The target is a RapZ C-terminal domain-containing protein from a Chloroflexota bacterium: MLLVVADIDRTAPRCAVSSFGYKHGPNSDADWVVDVRFLDNPFWVPELRPLTGLEEPVREFVMRQAAAGDFIQRLASLLGWTLQRGRDRGHNGLRVAVGCTGGRHRSVVMAEALAQQLRQQGIEVDLRHRDVERPDPR

The starting binder is a nanobody: EVKLVESGGGLVQPGGSLRLSCAASGSTLRILEMGWYRQTPGKQRDLVADINDEGRTAYGDSVKGRFTISRDNTKNTVYLQMNSLKPEDTAVYYCYGEYFGDLGYWGQGTQVTVSS

The site is mostly loops, carrying the target's Tyr22, Lys23, Arg37, Phe38, Thr101 and Pro135 to Arg138, alongside Asp35 on a strand and Phe43 and Trp44 in a helix. The nanobody's CDR2 lies against Phe43 and Trp44, its CDR3 reaches Tyr22, Arg37 and Phe38, and its framework meets Lys23. Numbering is sequential along each chain, with no antibody scheme.

Each step changes the parent, the best design so far. All structures here, and all gains, losses and neutral effects, are computational estimates rather than measurements.

The first step, Arg56Tyr/Glu98Leu, is predicted to impair binding. In the parent, CDR2's Arg56 rests on the target's Trp44, while CDR3's Glu98 forms a salt bridge with target Arg37 and a hydrogen bond with Thr101. Leucine can make neither bond, a plausible cost, but the variant cannot be reliably placed on the target, so the parent stays.

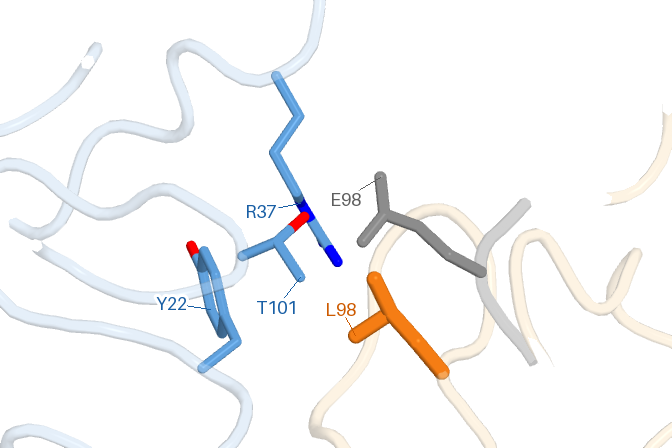
Glu98Leu near target Tyr22, Arg37 and Thr101, with the old side chain gray, the new one orange and target residues blue. Only one of the repeated predictions is pictured each time, with dashes for its possible hydrogen bonds; the text counts only contacts that most of the models share.

Glu33Met/Tyr96Phe also impairs predicted binding. Glu33 in CDR1 lies against target Trp44, and Tyr96 in CDR3 against Lys23. Both replacements remove polar groups, but with no dependable model of the complex, the cause remains open.

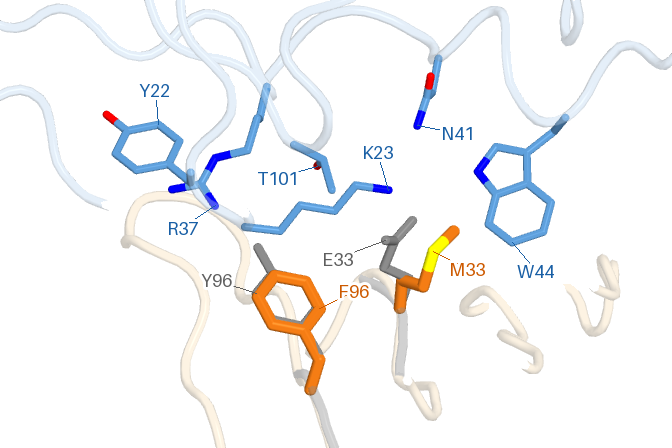
Glu33Met/Tyr96Phe laid onto the parent's pose, near target Lys23 and Trp44.

With Glu33Tyr/Ile51Gln/Tyr96Gln/Leu103Tyr, predicted binding falls. Besides altering the same Trp44 and Lys23 contacts, this step replaces Ile51, which grazes target Trp44, and Leu103, which leans on target Tyr22. The binding mode becomes uncertain, and no one change can be blamed.

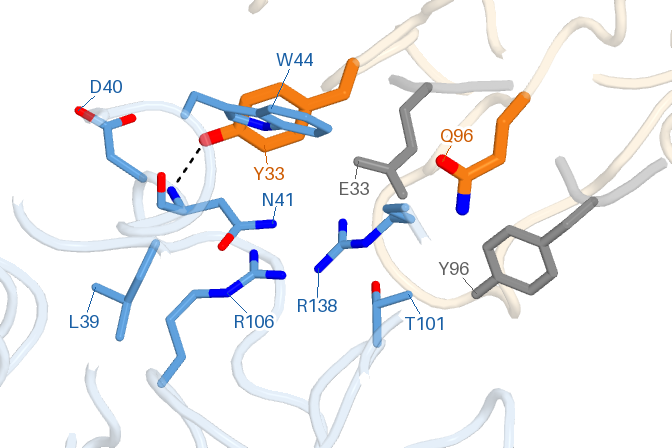
Glu33Tyr and Tyr96Gln, with target residues including Asn41, Trp44 and Thr101.

Asp50Trp/Thr57Ile, both in CDR2, is predicted to impair binding. Asp50 sits against target Trp44, which Thr57 only brushes. A bulky indole at 50 may crowd that ring, though the variant's placement is too doubtful to tell.

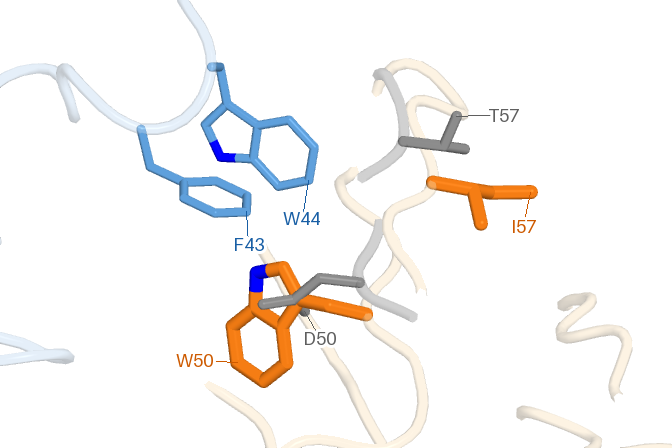
Asp50Trp/Thr57Ile beside target Phe43 and Trp44.

Tyr99Ile/Leu103Asp, in CDR3, is predicted to improve binding and becomes the parent. Tyr99 had no lasting contact, whereas Ile99 hydrogen bonds through its backbone to target Arg37. Asp103 keeps only a light touch on Tyr22 and Pro26. Nearby, the binder's Phe100 gains contact with Asp35 and Arg37, and the backbone of Gly101 bonds to Asp35. The pair seems to seat the whole loop better.

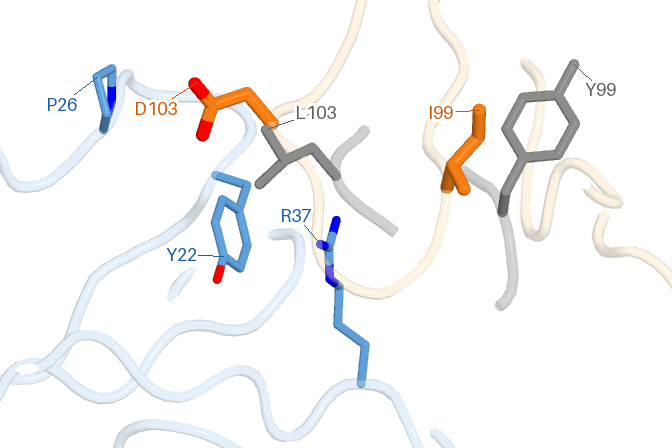
Leu103Asp and Tyr99Ile with target Tyr22, Pro26 and Arg37.

Asp50Tyr/Tyr59Thr/Glu98Thr/Gly101Asp impairs predicted binding severely, and no trustworthy pose emerges. The changes put a large ring beside target Trp44, remove Glu98's salt bridge to Arg37 and bring a negative charge toward Asp35. Any of these could hurt. Tyr59 in CDR2 only skimmed target Arg49.

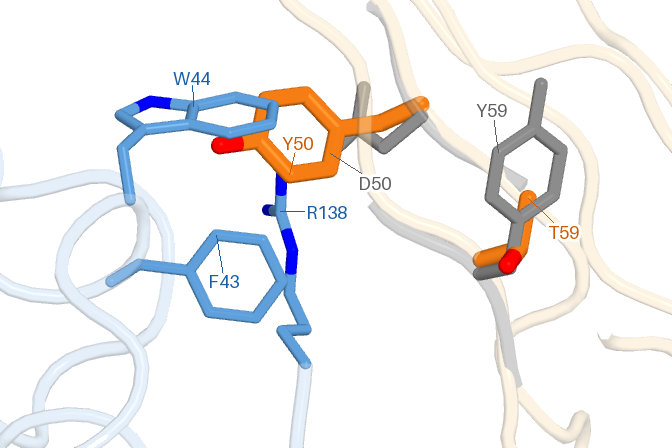
Asp50Tyr and Tyr59Thr laid onto the parent's pose, with target Phe43, Trp44 and Arg138.

Predicted binding improves with Asn52Asp/Gly104Ser, and both changes are carried forward. Residue 52 stays against target Trp44. Gly104 hardly reached Tyr22, but serine settles against it and hydrogen bonds to the target backbone at Tyr22 and Lys23. Those bonds are the likeliest benefit, although Ser104 is not tested alone. Meanwhile, the binder's Glu98 loses its bond to Thr101 and some contact with Arg37, but keeps the salt bridge.

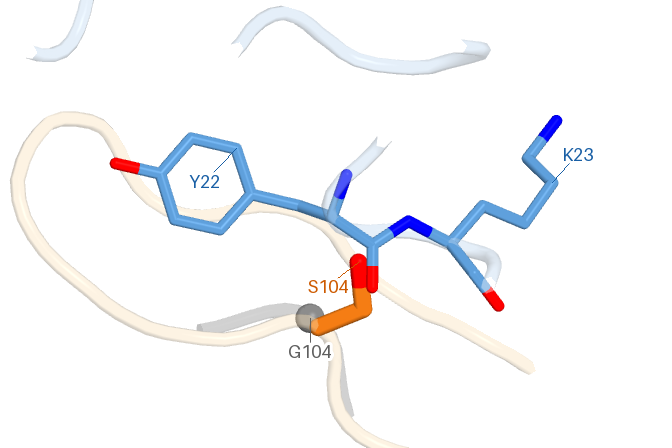
Gly104Ser beside target Tyr22 and Lys23.

Glu33Gln/Asp50Gly is predicted to impair binding. Gln33 leans on target Trp44 more than Glu33 now does, and the binder's Ala58 also reaches the ring, but Gly50 nearly loses it. Framework Tyr37 gives up close contact with target Lys23. Glycine may leave too little to support Trp44, although the lost charges could also matter.

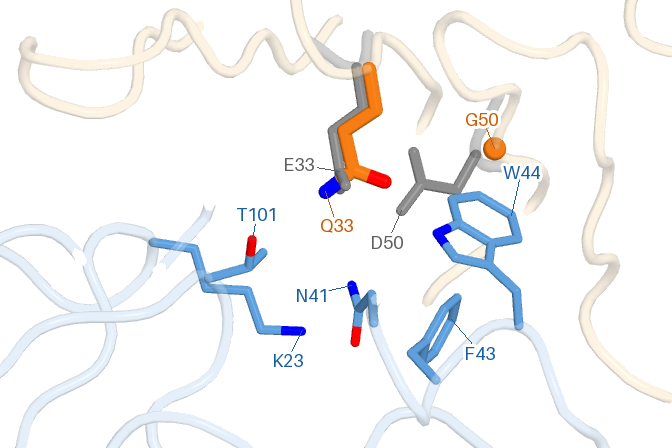
Glu33Gln/Asp50Gly with target Lys23, Asn41, Phe43, Trp44 and Thr101.

Phe100His, on its own, impairs predicted binding. Phenylalanine nestles against target Asp35, Arg37 and Phe38, while the smaller, more polar histidine holds no stable contact. The binder also loses the hydrogen bonds from Ile99 to Arg37, Gly101 to Asp35 and Ser104 to Lys23, though Glu98 regains its bond to Thr101. The phenyl ring appears to anchor the surrounding loop.

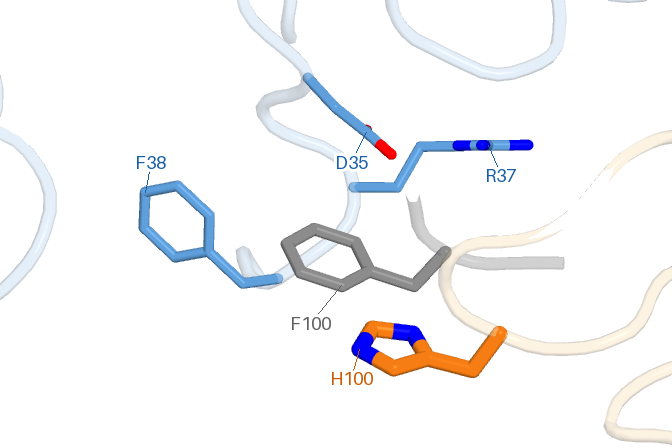
Phe100His with target Asp35, Arg37 and Phe38.

Asp52Ser/Ala58Ile/Glu98Trp/Phe100Gln is predicted to impair binding greatly. The CDR2 changes alter contacts with target Trp44 and Phe43, while the CDR3 changes remove both the salt bridge to Arg37 and the phenyl ring. That double loss could account for the result, but the modelled complex is too uncertain to confirm it.

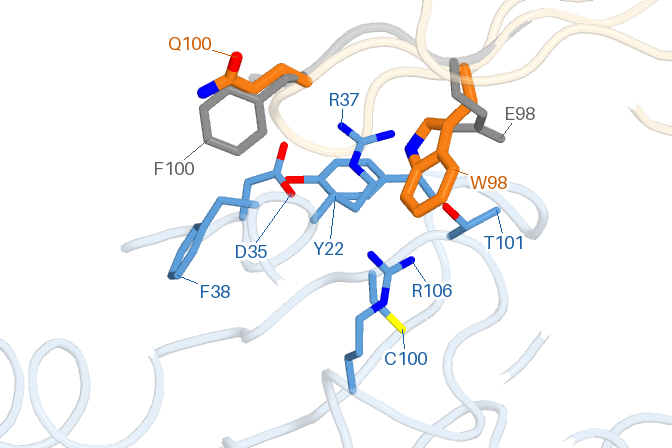
Glu98Trp and Phe100Gln laid onto the parent's pose, near target Asp35, Arg37, Phe38 and Thr101.

For Leu32Asp/Gly101Phe, the prediction is impaired binding. Leu32 in CDR1 lay against target Arg37, and aspartate fails to hold it despite their opposite charges. Phe101 keeps the backbone bond to Asp35 and adds contact with Asp35 and Phe38. However, the binder's Phe100 slips off Asp35, and both Ser104 and Tyr37 loosen their hold on target Lys23. The new ring may gain its contacts at its neighbours' expense.

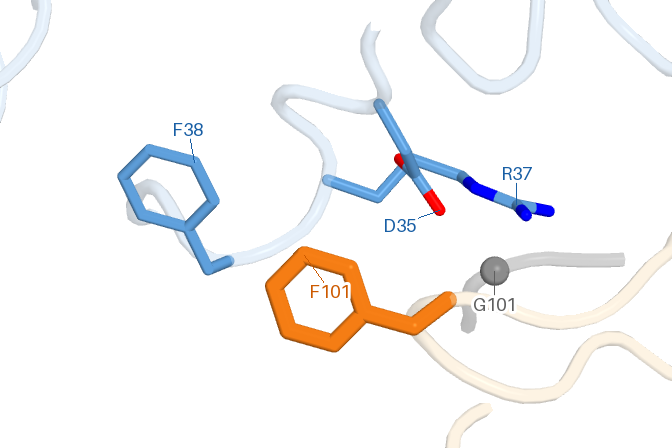
Gly101Phe with target Asp35, Arg37 and Phe38.

Asp102Gln is predicted to improve binding and joins the parent. This CDR3 residue bonds to target Arg37 through its backbone both before and after, so the contacts do not explain the gain. Removing a negative charge from a loop that runs past target Asp35 might help.

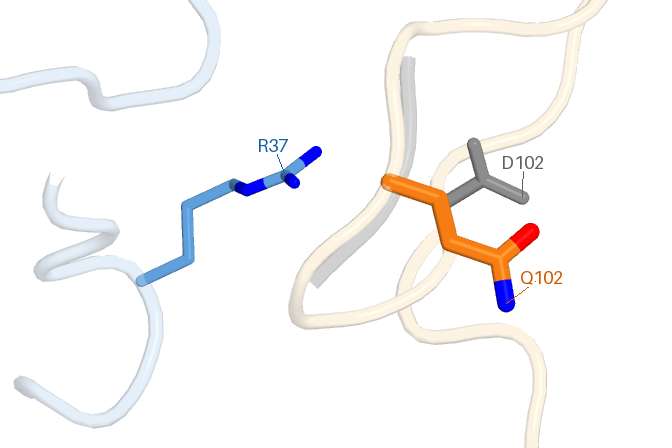
Asp102Gln beside target Arg37.

Predicted binding is impaired by Ala58Ser. Like alanine, serine touches target Phe43 and Trp44, but a hydroxyl probably suits those aromatic rings less well than a plain methyl group. The binder's Asp50 leaves Trp44, and both it and Glu33 form salt bridges with target Arg138, which apparently do not compensate.

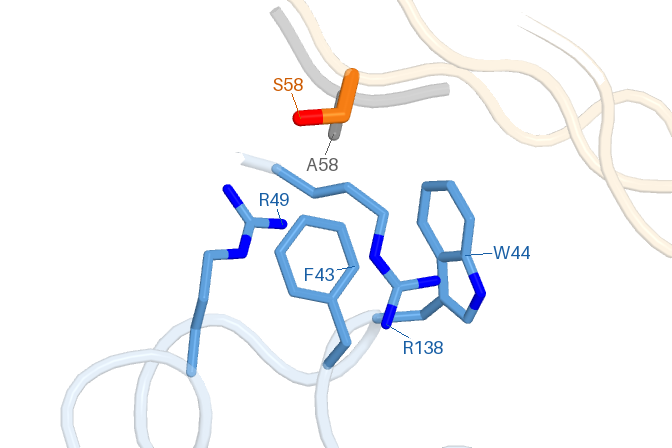
Ala58Ser with target Phe43, Trp44, Arg49 and Arg138.

Asp50Ala/Glu54Lys/Thr57Trp/Tyr59Asp, all in CDR2, improves predicted binding and becomes the parent. Ala50 keeps the contact with target Trp44 without pressing a charge against it, an appealing explanation that this step cannot isolate. Lys54 makes no regular contact, and Trp57 and Asp59, like their predecessors, only graze Trp44 and Arg138 respectively. The binder's Glu33 settles on Trp44 and its Tyr37 bonds to Asp136. Less favourably, its Leu32 leaves target Arg37 and its Lys64 approaches the similarly charged Arg49.

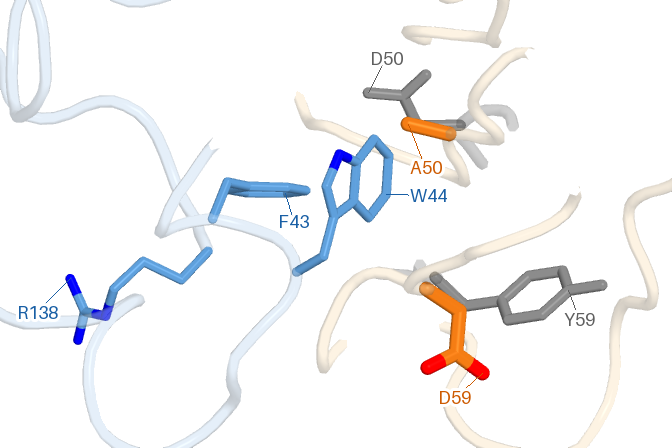
Asp50Ala and Tyr59Asp with target Phe43, Trp44 and Arg138.

Ile99Phe is predicted to impair binding, so isoleucine stays. The backbone bond to target Arg37 survives and the binder's Leu32 returns to that arginine, but framework Tyr37 loses its bond to Asp136. Since tyrosine at 99 also belonged to a lower-ranked design, an aromatic side chain may shape CDR3 less favourably.

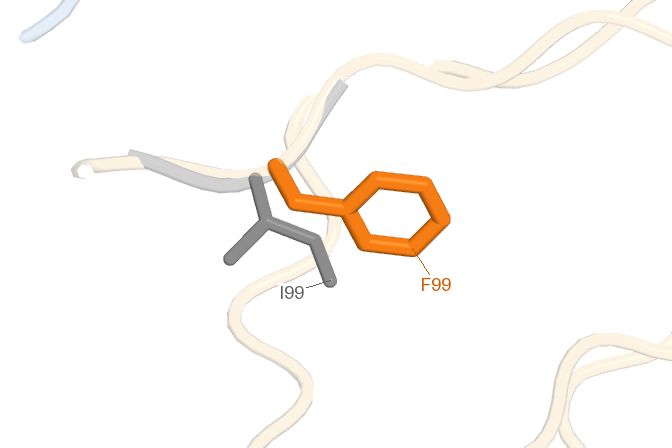
Ile99Phe, with no target residue near enough to be drawn.

The best design overall carries Asn52Asp, Tyr99Ile, Asp102Gln, Leu103Asp, Gly104Ser and Asp50Ala/Glu54Lys/Thr57Trp/Tyr59Asp. It is predicted to bind far better than the starting nanobody, with a confidently modelled interface: EVKLVESGGGLVQPGGSLRLSCAASGSTLRILEMGWYRQTPGKQRDLVAAIDDKGRWADGDSVKGRFTISRDNTKNTVYLQMNSLKPEDTAVYYCYGEIFGQDSYWGQGTQVTVSS

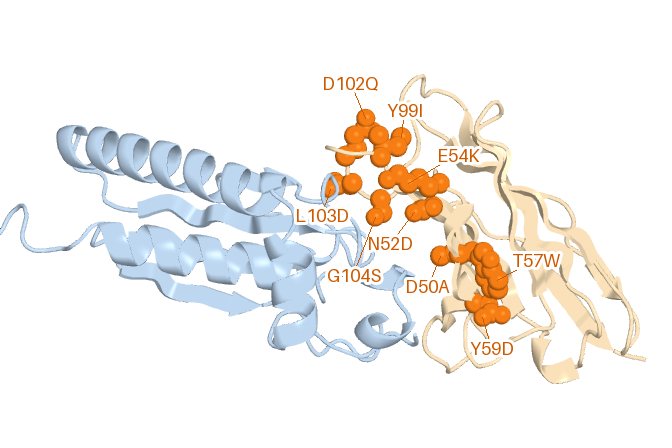
The final complex, with the target pale blue, the binder pale orange and side chains that differ from the start as orange spheres.

Against this target, the predictions favor a CDR3 fitted closely along Asp35, Arg37 and Phe38. The binder's position 100 wants phenylalanine, 99 prefers isoleucine to phenylalanine, and 102 prefers glutamine to aspartate, while the backbones of 99, 101 and 102 supply hydrogen bonds. Glycine at 101 and Glu98's salt bridge to target Arg37 look worth keeping, although neither was changed alone. Ser104 offers a small hydrogen-bonding group to the target backbone at Tyr22 and Lys23, and framework Tyr37 and Trp106 flank Lys23.

Around the target's Phe43 and Trp44, the predictions favor small nonpolar side chains at binder positions 50 and 58. These are bordered by Glu33, by Asp52, which now hydrogen bonds to Trp44, and by Arg56, which pairs with target Asp40. The choices to avoid are histidine at 100, phenylalanine at 99 and serine at 58 and, on the weaker evidence of combined changes, large rings or glycine at 50 and loss of the acid at 33 or 98.